# Mutating a minibinder against dUTP diphosphatase

The target is dUTP diphosphatase: MRIGFKALHPDAVMPKYANDQAAGADLVANIKLTLNNERFTEFTLDPGERKLIKTGVALEMPPGIWAEVRGRSGLAYNQGIAILGGTIDSDYRGDIGVIMLNTGDEPFVVKHGERIAQLVVETYVRGHFVEKAELRETARGEGGFGSTGMAA

The starting binder: QSEEEEQVLDYLAQRYDSSEAENLVIEIFSRFPDKAGEYIAKLLKRKNLTRKEFIKGLREVFRELEEEER

Backbone model:
């Protein structure tokens, strides 16, 4: 499948898959500022903070697919970084942002050029919702969160 | 000048997300275009400033530049 890519800034990094079996393409932080011959290439995300981090990436996806911004498991497990939101519709042409939340108890440094998320391209089925007074019964019923699972 | 201001505003939107800070930066660049970059860069080098401390720093930059201009 072909997806158009546009760099919104000269140093924006095109999403790339790490290998043939990777489900997500890397998203890279684009937060560099050069001012008075000084470079500012990082800032801190403190415990409990959330910030929108730009990537400088814009996409052209055909109809019938969407992209999801997902966290990297290493950042989530080792640093407590969660990714919020992340639905990218096929008609969005703006800068793809990564909403990062620090759920950990130590500061996390966001660095320009570092991999902070991944982009997963997916197909979708558009639902047609029909109101009903009653729904068909199932074994799960109103249960959830492992109500029919083997261990729980 | 205009490019420099825009780059600063983009960076600050991510780091502080404060329209008050952005308005101050716009005013500093408008009034002191030759010195704004230098003074704002010095402020940005100070680590661990909260949003409020950064805004206070921007006001101090403005005041310092006004005093130098007279």
């Amino acid at each position: 499948m072909r997806i158009g890519f546009k760099a919104l800034h000269p140093d924006a990094v095109m999403p790339k898959y790490a290998n043939d079996q990777a489900a997500g393409a890397d998203l890279v932080a684009n937060i560099k500022l050069t001012l008075n011959n000084e470079r500012f290439t990082e800032f801190t995300l403190d415990p409990g903070e959330r910030k929108l981090i730009k990537t400088g990436v814009a996409l052209e996806m055909p109809p019938g697919i969407w992209a999801e911004v997902r966290g990297r498991s290493g950042l989530a497990y080792n640093q407590g970084i969660a990714i919020l939101g992340g639905t990218i519709d096929s008609d969005y042409r703006g800068d793809i942002g990564v909403i990062m939340l620090n759920t950990g108890d130590e500061p996390f440094v966001v660095k320009h050029g570092e991999r902070i998320a991944q982009l997963v391209v997916e197909t979708y089925v558009r639902g047609h919702f029909v109101e009903k007074a009653e729904l068909r019964e199932t074994a799960r019923g109103e249960g959830g969160f492992g109500s029919t699972g083997m261990a729980a | 000048q205009s490019e420099e201001e825009e780059q600063v505003l983009d960076y600050l939107a991510q780091r502080y997300d404060s329209s008050e800070a952005e308005n101050l930066v716009i005013e500093i660049f408008s009034r002191f275009p030759d010195k704004a970059g230098e003074y704002i860069a010095k402020l940005l080098k100070r680590k661990n400033l909260t949003r409020k401390e950064f805004i206070k720093g921007l006001r101090e930059v403005f005041r310092e530049l006004e005093e130098e201009e007279r």

Every structure and outcome here is a computed prediction, and none is measured in a lab.

## Tyr11Val and Gly37Tyr

Q: What do Tyr11Val in the binder's first helix and Gly37Tyr in its third do?

A: The mutant is predicted to bind far worse than the start, which remains the running best. Binder Tyr11 originally lies against target Leu33, Phe40 and Phe43 and hydrogen-bonds to the backbone of target Glu42, while Gly37 grazes target Leu35 and Asn36. The mutant cannot be placed reliably. Valine may be too short to replace the ring, and tyrosine too bulky for the glycine's space.

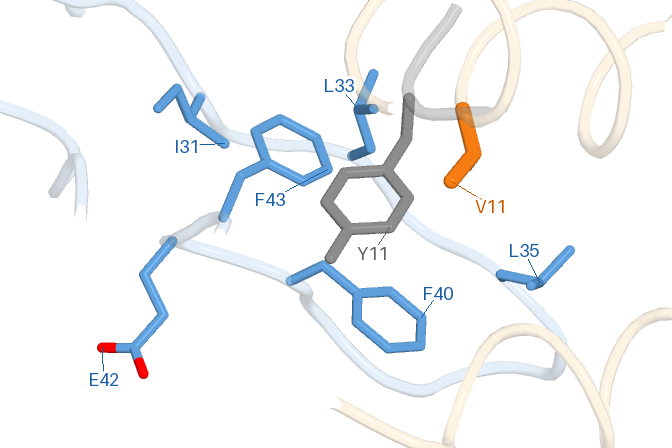
Binder Tyr11Val, with the old side chain gray, the new one orange, and target residues including Leu33, Phe40 and Phe43 blue. Dashes in these pictures mark polar contacts in a single prediction; the discussion ignores those that don't recur across predictions.

## Glu4Arg and Arg15His

Q: How does the binder fare with Glu4Arg and Arg15His, both in the first helix?

A: It comes out far behind in the prediction, and neither mutation is kept. In the running best, Glu4 rests on target Leu35, and Arg15 leans on target Phe43 while its backbone hydrogen-bonds to target Lys51. Without a dependable model of the new complex, the charge reversal and the shorter side chain are both possible causes.

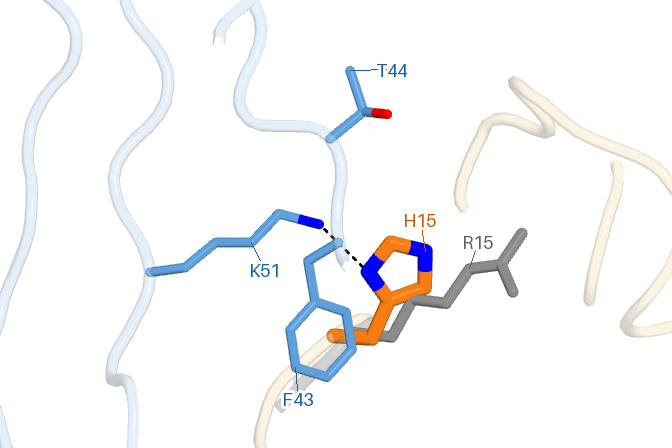
Binder Arg15His beside target Phe43, Thr44 and Lys51.

## Gln7Ala and Gln14Arg

Q: What follows from Gln7Ala and Gln14Arg in the first helix?

A: The pair is expected to reduce affinity and is dropped. Binder position 7 skims target Leu33 and Thr34 either way. Gln14 sits against target Ile31, Phe43 and Lys54, hydrogen-bonding to the Lys54 backbone. Arg14 instead meets target His9 and Lys54 and bonds to target Asn30 and the Lys32 backbone.

The binder also loses the salt bridge from Asp10 to target Lys54, and the packing of Val8 and Tyr11 on target Leu33 and Phe40, respectively. Arginine's new polar partners may draw the helix off the hydrophobic surface.

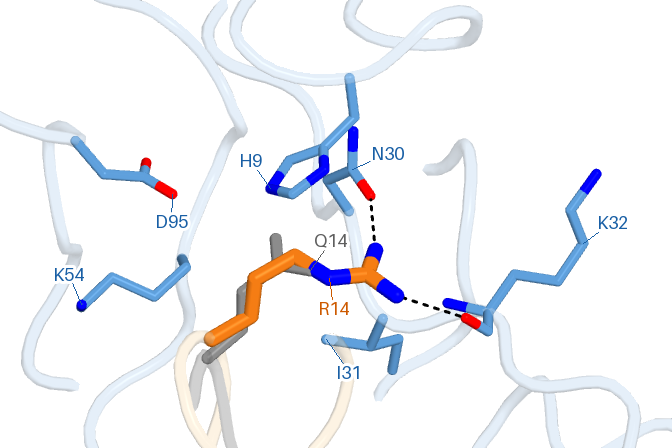
Binder Gln14Arg near target His9, Asn30, Lys32 and Lys54, with the old binder overlaid on the new pose.

## Tyr11Val and Phe29Leu

Q: What if Tyr11Val is paired with Phe29Leu in the second helix?

A: Predicted binding is far worse, so the start stays the running best. No trustworthy arrangement of the complex emerges. Binder Phe29 has no lasting target contact to lose, although it may support the fold. Both Tyr11Val mutants fare alike, which points to the loss of the ring that covers target Leu33, Phe40 and Phe43.

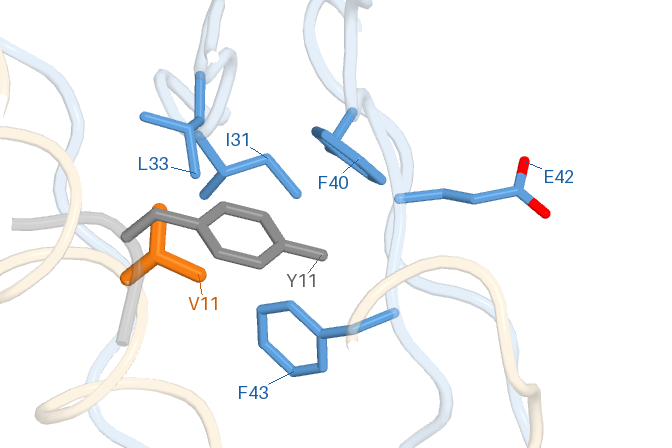
Binder Tyr11Val among target Ile31, Leu33, Phe40, Glu42 and Phe43.

## Gly37Ala and Lys45Arg

Q: What is the effect of Gly37Ala and Lys45Arg in the third helix?

A: This mutant is predicted to bind better and becomes the running best. Binder Ala37 settles onto target Leu35, which glycine only brushes. Arg45 retains lysine's salt bridge to target Glu38 but not its packing against target Glu38 and Phe40, and the binder's own Glu38 leaves target Asn36. Alanine's methyl group plausibly fills a small gap and steadies the helix, though either mutation could supply the gain.

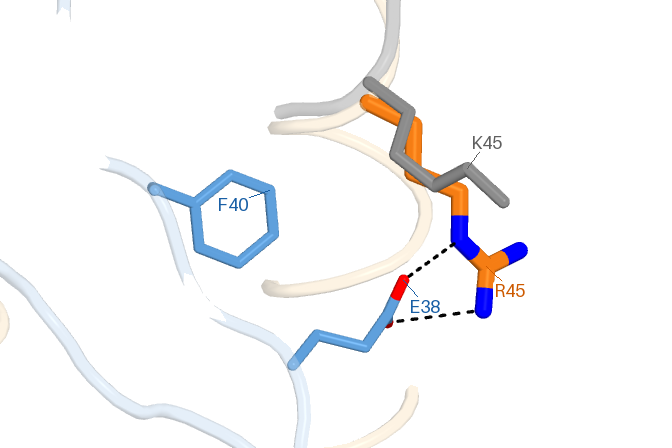
Binder Lys45Arg with target Glu38 and Phe40.

## Gln14Glu and Ile40His

Q: How do Gln14Glu in the first helix and Ile40His in the third affect the design?

A: They are expected to reduce affinity sharply and are discarded. Beforehand, binder Gln14 contacts target Ile31, Phe43 and Lys54, and Ile40 contacts target Leu35. The mutant's placement is uncertain, but burying a carboxylate or a polar ring against hydrophobic side chains is usually costly, and either could be the trouble.

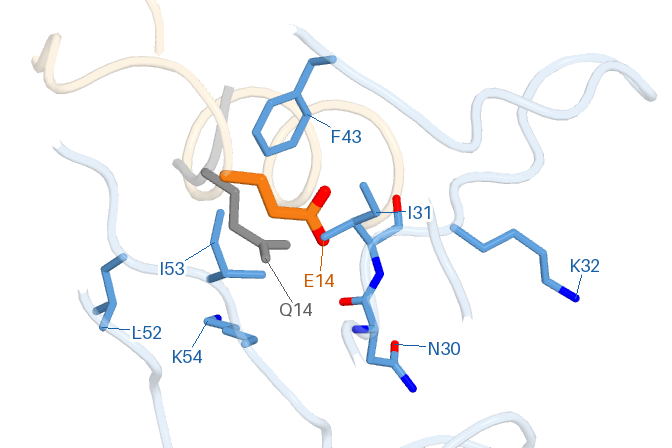
Binder Gln14Glu, overlaid on the earlier design's pose, near target Ile31, Phe43 and Lys54.

## Gln7Ala and Asp10Glu

Q: What happens with Gln7Ala and Asp10Glu in the first helix?

A: The mutant comes out about level in the prediction, leaving the running best unchanged. Binder Ala7 still grazes target Leu33. Where Asp10 forms a salt bridge with target Lys54, Glu10 lies against that lysine, hydrogen-bonds to target His9 and approaches the like-charged target Asp95. These gains and costs may cancel.

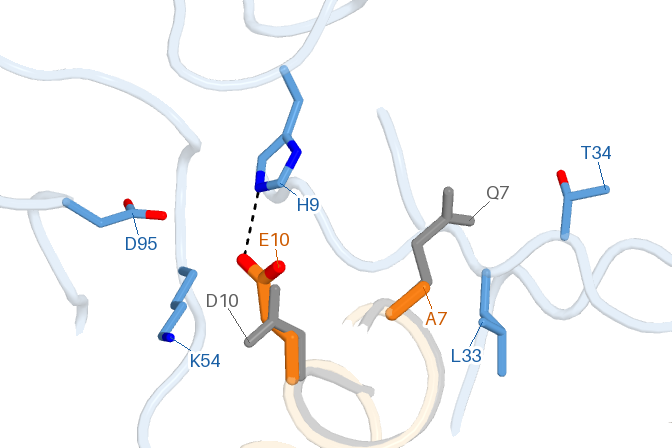
Binder Asp10Glu and Gln7Ala with target His9, Leu33, Thr34, Lys54 and Asp95.

## Gln7Ala and Ala37Gly

Q: What does Gln7Ala do alongside Ala37Gly, a return to the starting residue?

A: Together they are predicted to bind worse, so the running best keeps Gln7 and Ala37. Binder position 7 remains peripheral, while Gly37 trades firm contact with target Leu35 for a light touch on it and target Asn36. Since Gln7Ala appears tolerated in the previous mutant, the missing methyl at 37 is the likelier cause.

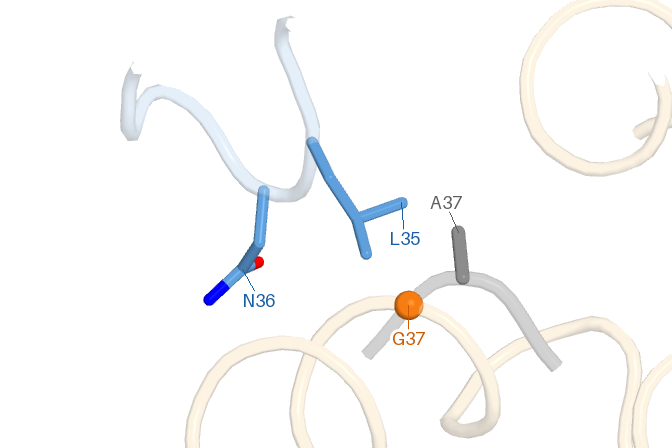
Binder Ala37Gly next to target Leu35 and Asn36.

## Asp10Gln and Gln14Met

Q: Where do Asp10Gln and Gln14Met in the first helix leave the design?

A: It comes out ahead in the prediction, and both mutations join the running best. Binder Gln10 gives up the salt bridge to target Lys54 and only brushes target His9. Met14 loses glutamine's hydrogen bond to the target backbone, but keeps its packing on target Ile31, Phe43 and Lys54 and adds target Ile53. Binder Lys47, in a loop, gains a salt bridge to target Glu42.

A flexible nonpolar chain probably suits this largely hydrophobic patch better than an amide does, although the two mutations are not tested apart.

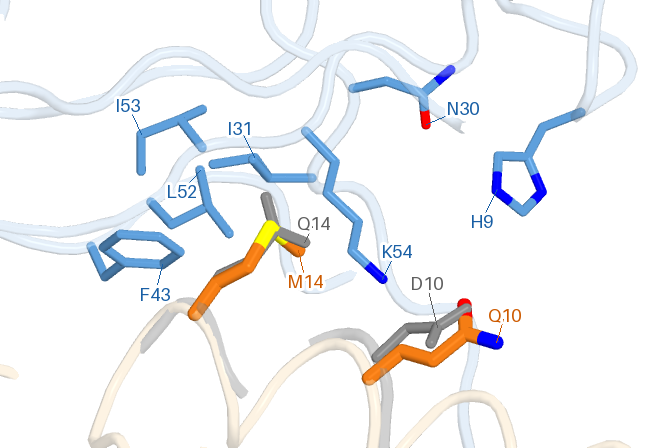
Binder Gln14Met and Asp10Gln with target His9, Ile31, Phe43, Ile53 and Lys54.

## Gln7Val and Tyr11Glu

Q: How does the first helix respond to Gln7Val and Tyr11Glu?

A: A large reduction in affinity is expected, and neither is retained. Binder Val7 loses its faint target contact. Of tyrosine's partners, Glu11 keeps only target Leu33. Binder Asn48 gains a hydrogen bond to target Thr44, but the Lys47 salt bridge disappears. Replacing an aromatic ring with a charge on a hydrophobic surface probably does most of the harm.

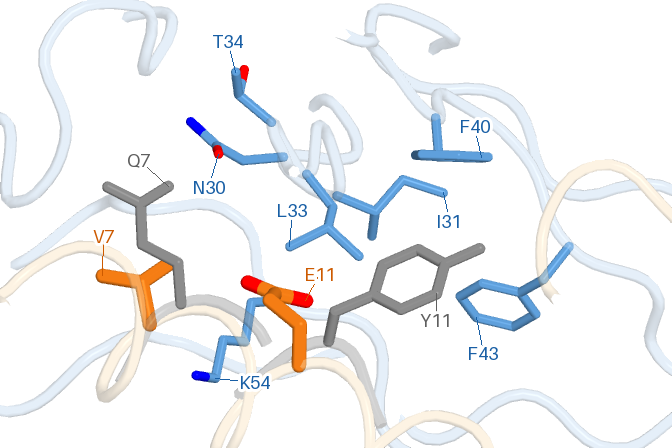
Binder Tyr11Glu and Gln7Val near target Leu33, Thr34, Phe40 and Phe43.

## Met14Gln and Arg15Lys

Q: What comes of the neighboring mutations Met14Gln and Arg15Lys?

A: The mutant falls far behind in the prediction and is set aside. Binder Gln14 regains the hydrogen bond to the backbone of target Lys54 but lacks methionine's contacts with target Ile31 and Ile53. Lys15 preserves arginine's contacts with target Phe43 and Lys51. This suggests that nonpolar coverage at 14 outweighs the hydrogen bond, though lysine may carry a cost of its own.

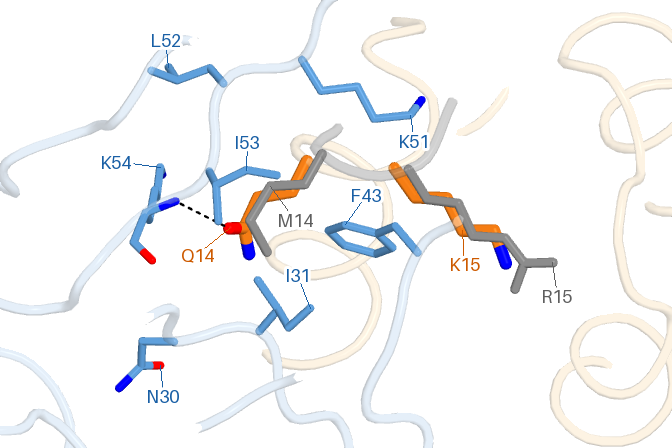
Binder Met14Gln and Arg15Lys beside target Ile31, Phe43, Lys51, Ile53 and Lys54.

## Tyr11Phe and Phe29Ser

Q: What do Tyr11Phe in the first helix and Phe29Ser in the second change?

A: They are expected to reduce affinity, and the running best stands. Binder Phe11 still covers target Leu33, Phe40 and Phe43 and adds Ile31, but without a hydroxyl it loses the bond to the backbone of target Glu42. Ser29 loses a glancing contact with target Leu35. The missing hydrogen bond may explain the drop, or serine may loosen the binder's fold.

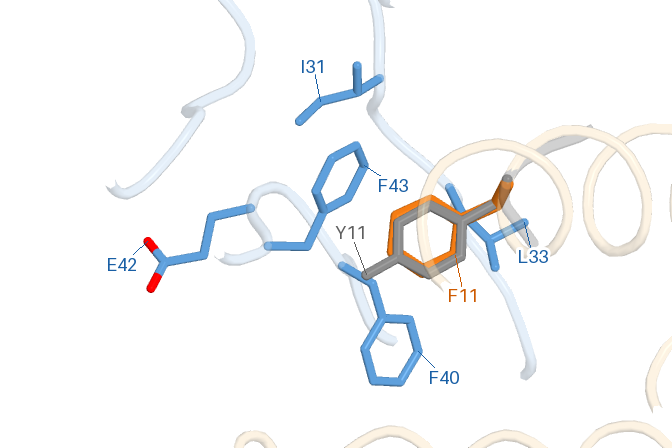
Binder Tyr11Phe among target Ile31, Leu33, Phe40, Glu42 and Phe43.

## Arg15Phe and Arg45Lys

Q: How does Arg15Phe fare together with the reversion Arg45Lys?

A: The pair is predicted to bind far worse and is not carried forward. Binder Phe15 keeps arginine's contacts and adds target Ile31 and Ile53, while Lys45 holds the bridge to target Glu38 and reaches target Phe40. Yet binder Tyr11 loses target Phe40 and Phe43, and Val8 loses target Leu33. The new packing seems to displace more valuable contacts.

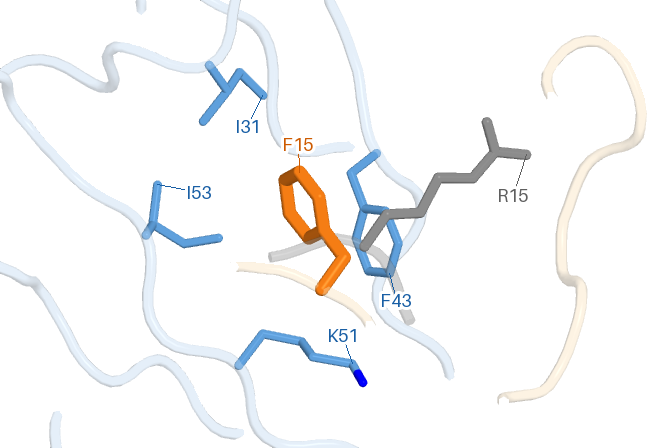
Binder Arg15Phe with target Ile31, Phe43, Lys51 and Ile53.

## Val8Met and Met14Phe

Q: What results from Val8Met and Met14Phe in the first helix?

A: The prediction puts this mutant far behind, so Val8 and Met14 stay. Binder Met8 only skims target Leu33 and Leu35, where valine sits snugly. Phe14 adds target Leu52 to methionine's partners, but Tyr11 loses target Phe40, Phe43 and its bond to the Glu42 backbone. Either larger side chain could be levering the tyrosine out of place, and a new contact between binder Ala37 and target Asn36 does not compensate.

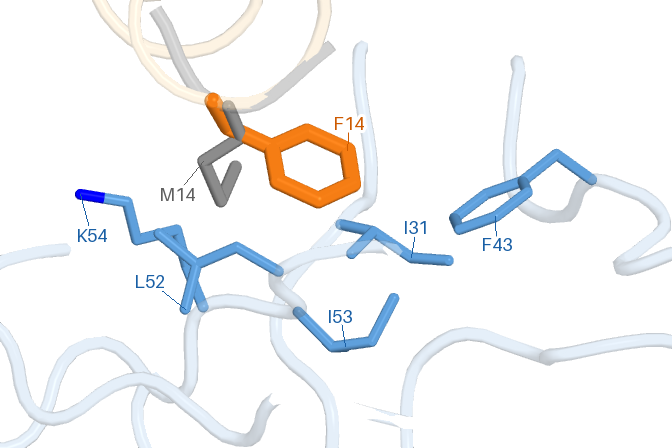
Binder Met14Phe near target Ile31, Phe43, Leu52, Ile53 and Lys54, with the old binder overlaid on the new pose.

## Ile40Leu and Leu44Phe

Q: What if the third helix carries Ile40Leu and Leu44Phe?

A: The mutant is predicted to bind much worse, and both mutations are dropped. Binder Leu40 retains little of isoleucine's contact with target Leu35. Phe44 spreads beyond leucine's partner, target Phe40, onto target Leu33 and Leu35, and Ala37 gains target Asn36. However, binder Tyr11 loses target Phe40 and the Lys47 salt bridge breaks. The added ring may compete with the tyrosine for space.

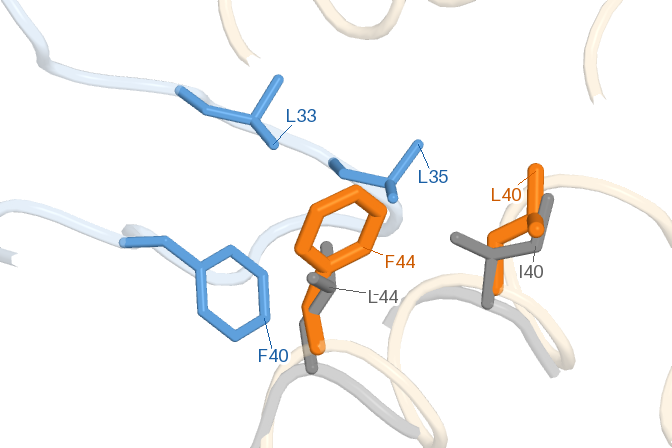
Binder Leu44Phe and Ile40Leu against target Leu33, Leu35 and Phe40.

## Gln7Trp and Arg15Val

Q: What is the outcome of Gln7Trp and Arg15Val in the first helix?

A: They are expected to reduce affinity greatly, and the running best is unchanged. Like glutamine, binder Trp7 merely grazes target Leu33 and Thr34, and Val15 keeps arginine's packing on target Phe43 and its backbone bond to target Lys51. The contacts do not explain this result.

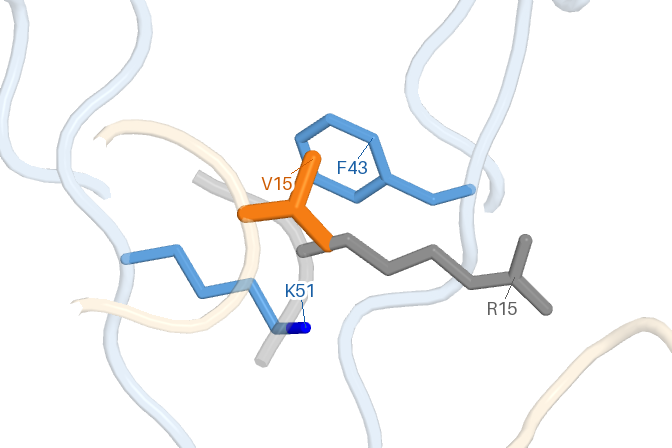
Binder Arg15Val beside target Phe43 and Lys51.

## Ala37Leu and Ala41Gly

Q: How do Ala37Leu and Ala41Gly in the third helix play out?

A: The mutant lands far behind in the prediction and is not kept. In the running best, both alanines press on target Leu35, and Ala41 also meets target Phe40. The mutant has no reliable modelled position. Leucine may overfill a tight space, while glycine removes a methyl group and tends to destabilize helices.

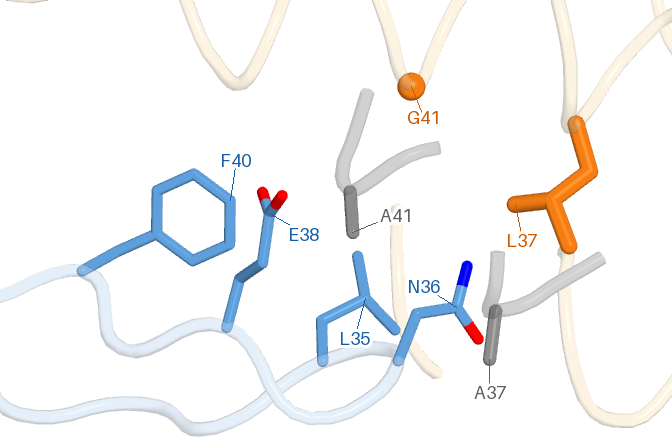
Binder Ala41Gly and Ala37Leu with target Leu35, Asn36, Glu38 and Phe40.

## The final design

The overall best carries Asp10Gln, Gln14Met, Gly37Ala and Lys45Arg. It is predicted to bind far better than the start, with a confidently modelled interface.

Its sequence: QSEEEEQVLQYLAMRYDSSEAENLVIEIFSRFPDKAAEYIAKLLRRKNLTRKEFIKGLREVFRELEEEER

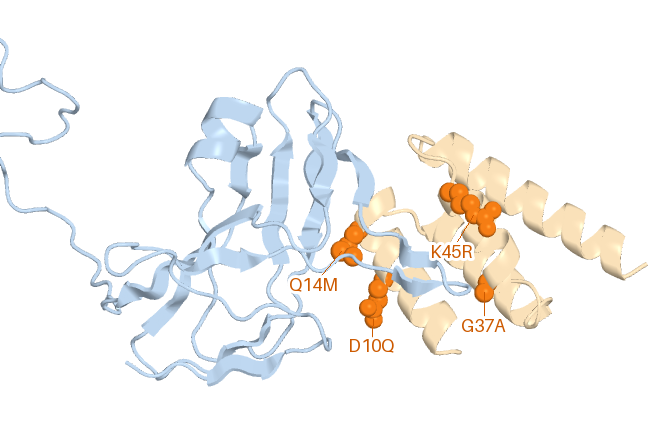
The whole final complex, with the target pale blue, the binder pale orange and the side chains that differ from the start as orange spheres.

## What this target wants from a binder

The predictions favor two helices lying across the hydrophobic surface formed by target Ile31, Leu33, Leu35, Phe40, Phe43 and Ile53. On the binder's first helix, they favor tyrosine at 11, for both ring packing and a hydrogen bond to the target backbone, flanked by compact valine at 8 and flexible, nonpolar methionine at 14. Every mutant that replaces Arg15 falls far behind, though the reason is unclear. Positions 7 and 10 appear to tolerate some change.

On the third helix, the predictions favor small alanines at 37 and 41 and aliphatic Ile40 and Leu44 over target Leu35 and Phe40. Nearby, positively charged binder Arg45 and Lys47 pair with target Glu38 and Glu42.

Because the mutations come in pairs, these single-position lessons are inferences. The predictions argue against a small or charged residue at 11, a charge at 14, and glycine or bulk at 37. They also discourage phenylalanine at 14, 15 or 44, since each such mutant gains local contacts while Tyr11 loses some of its own.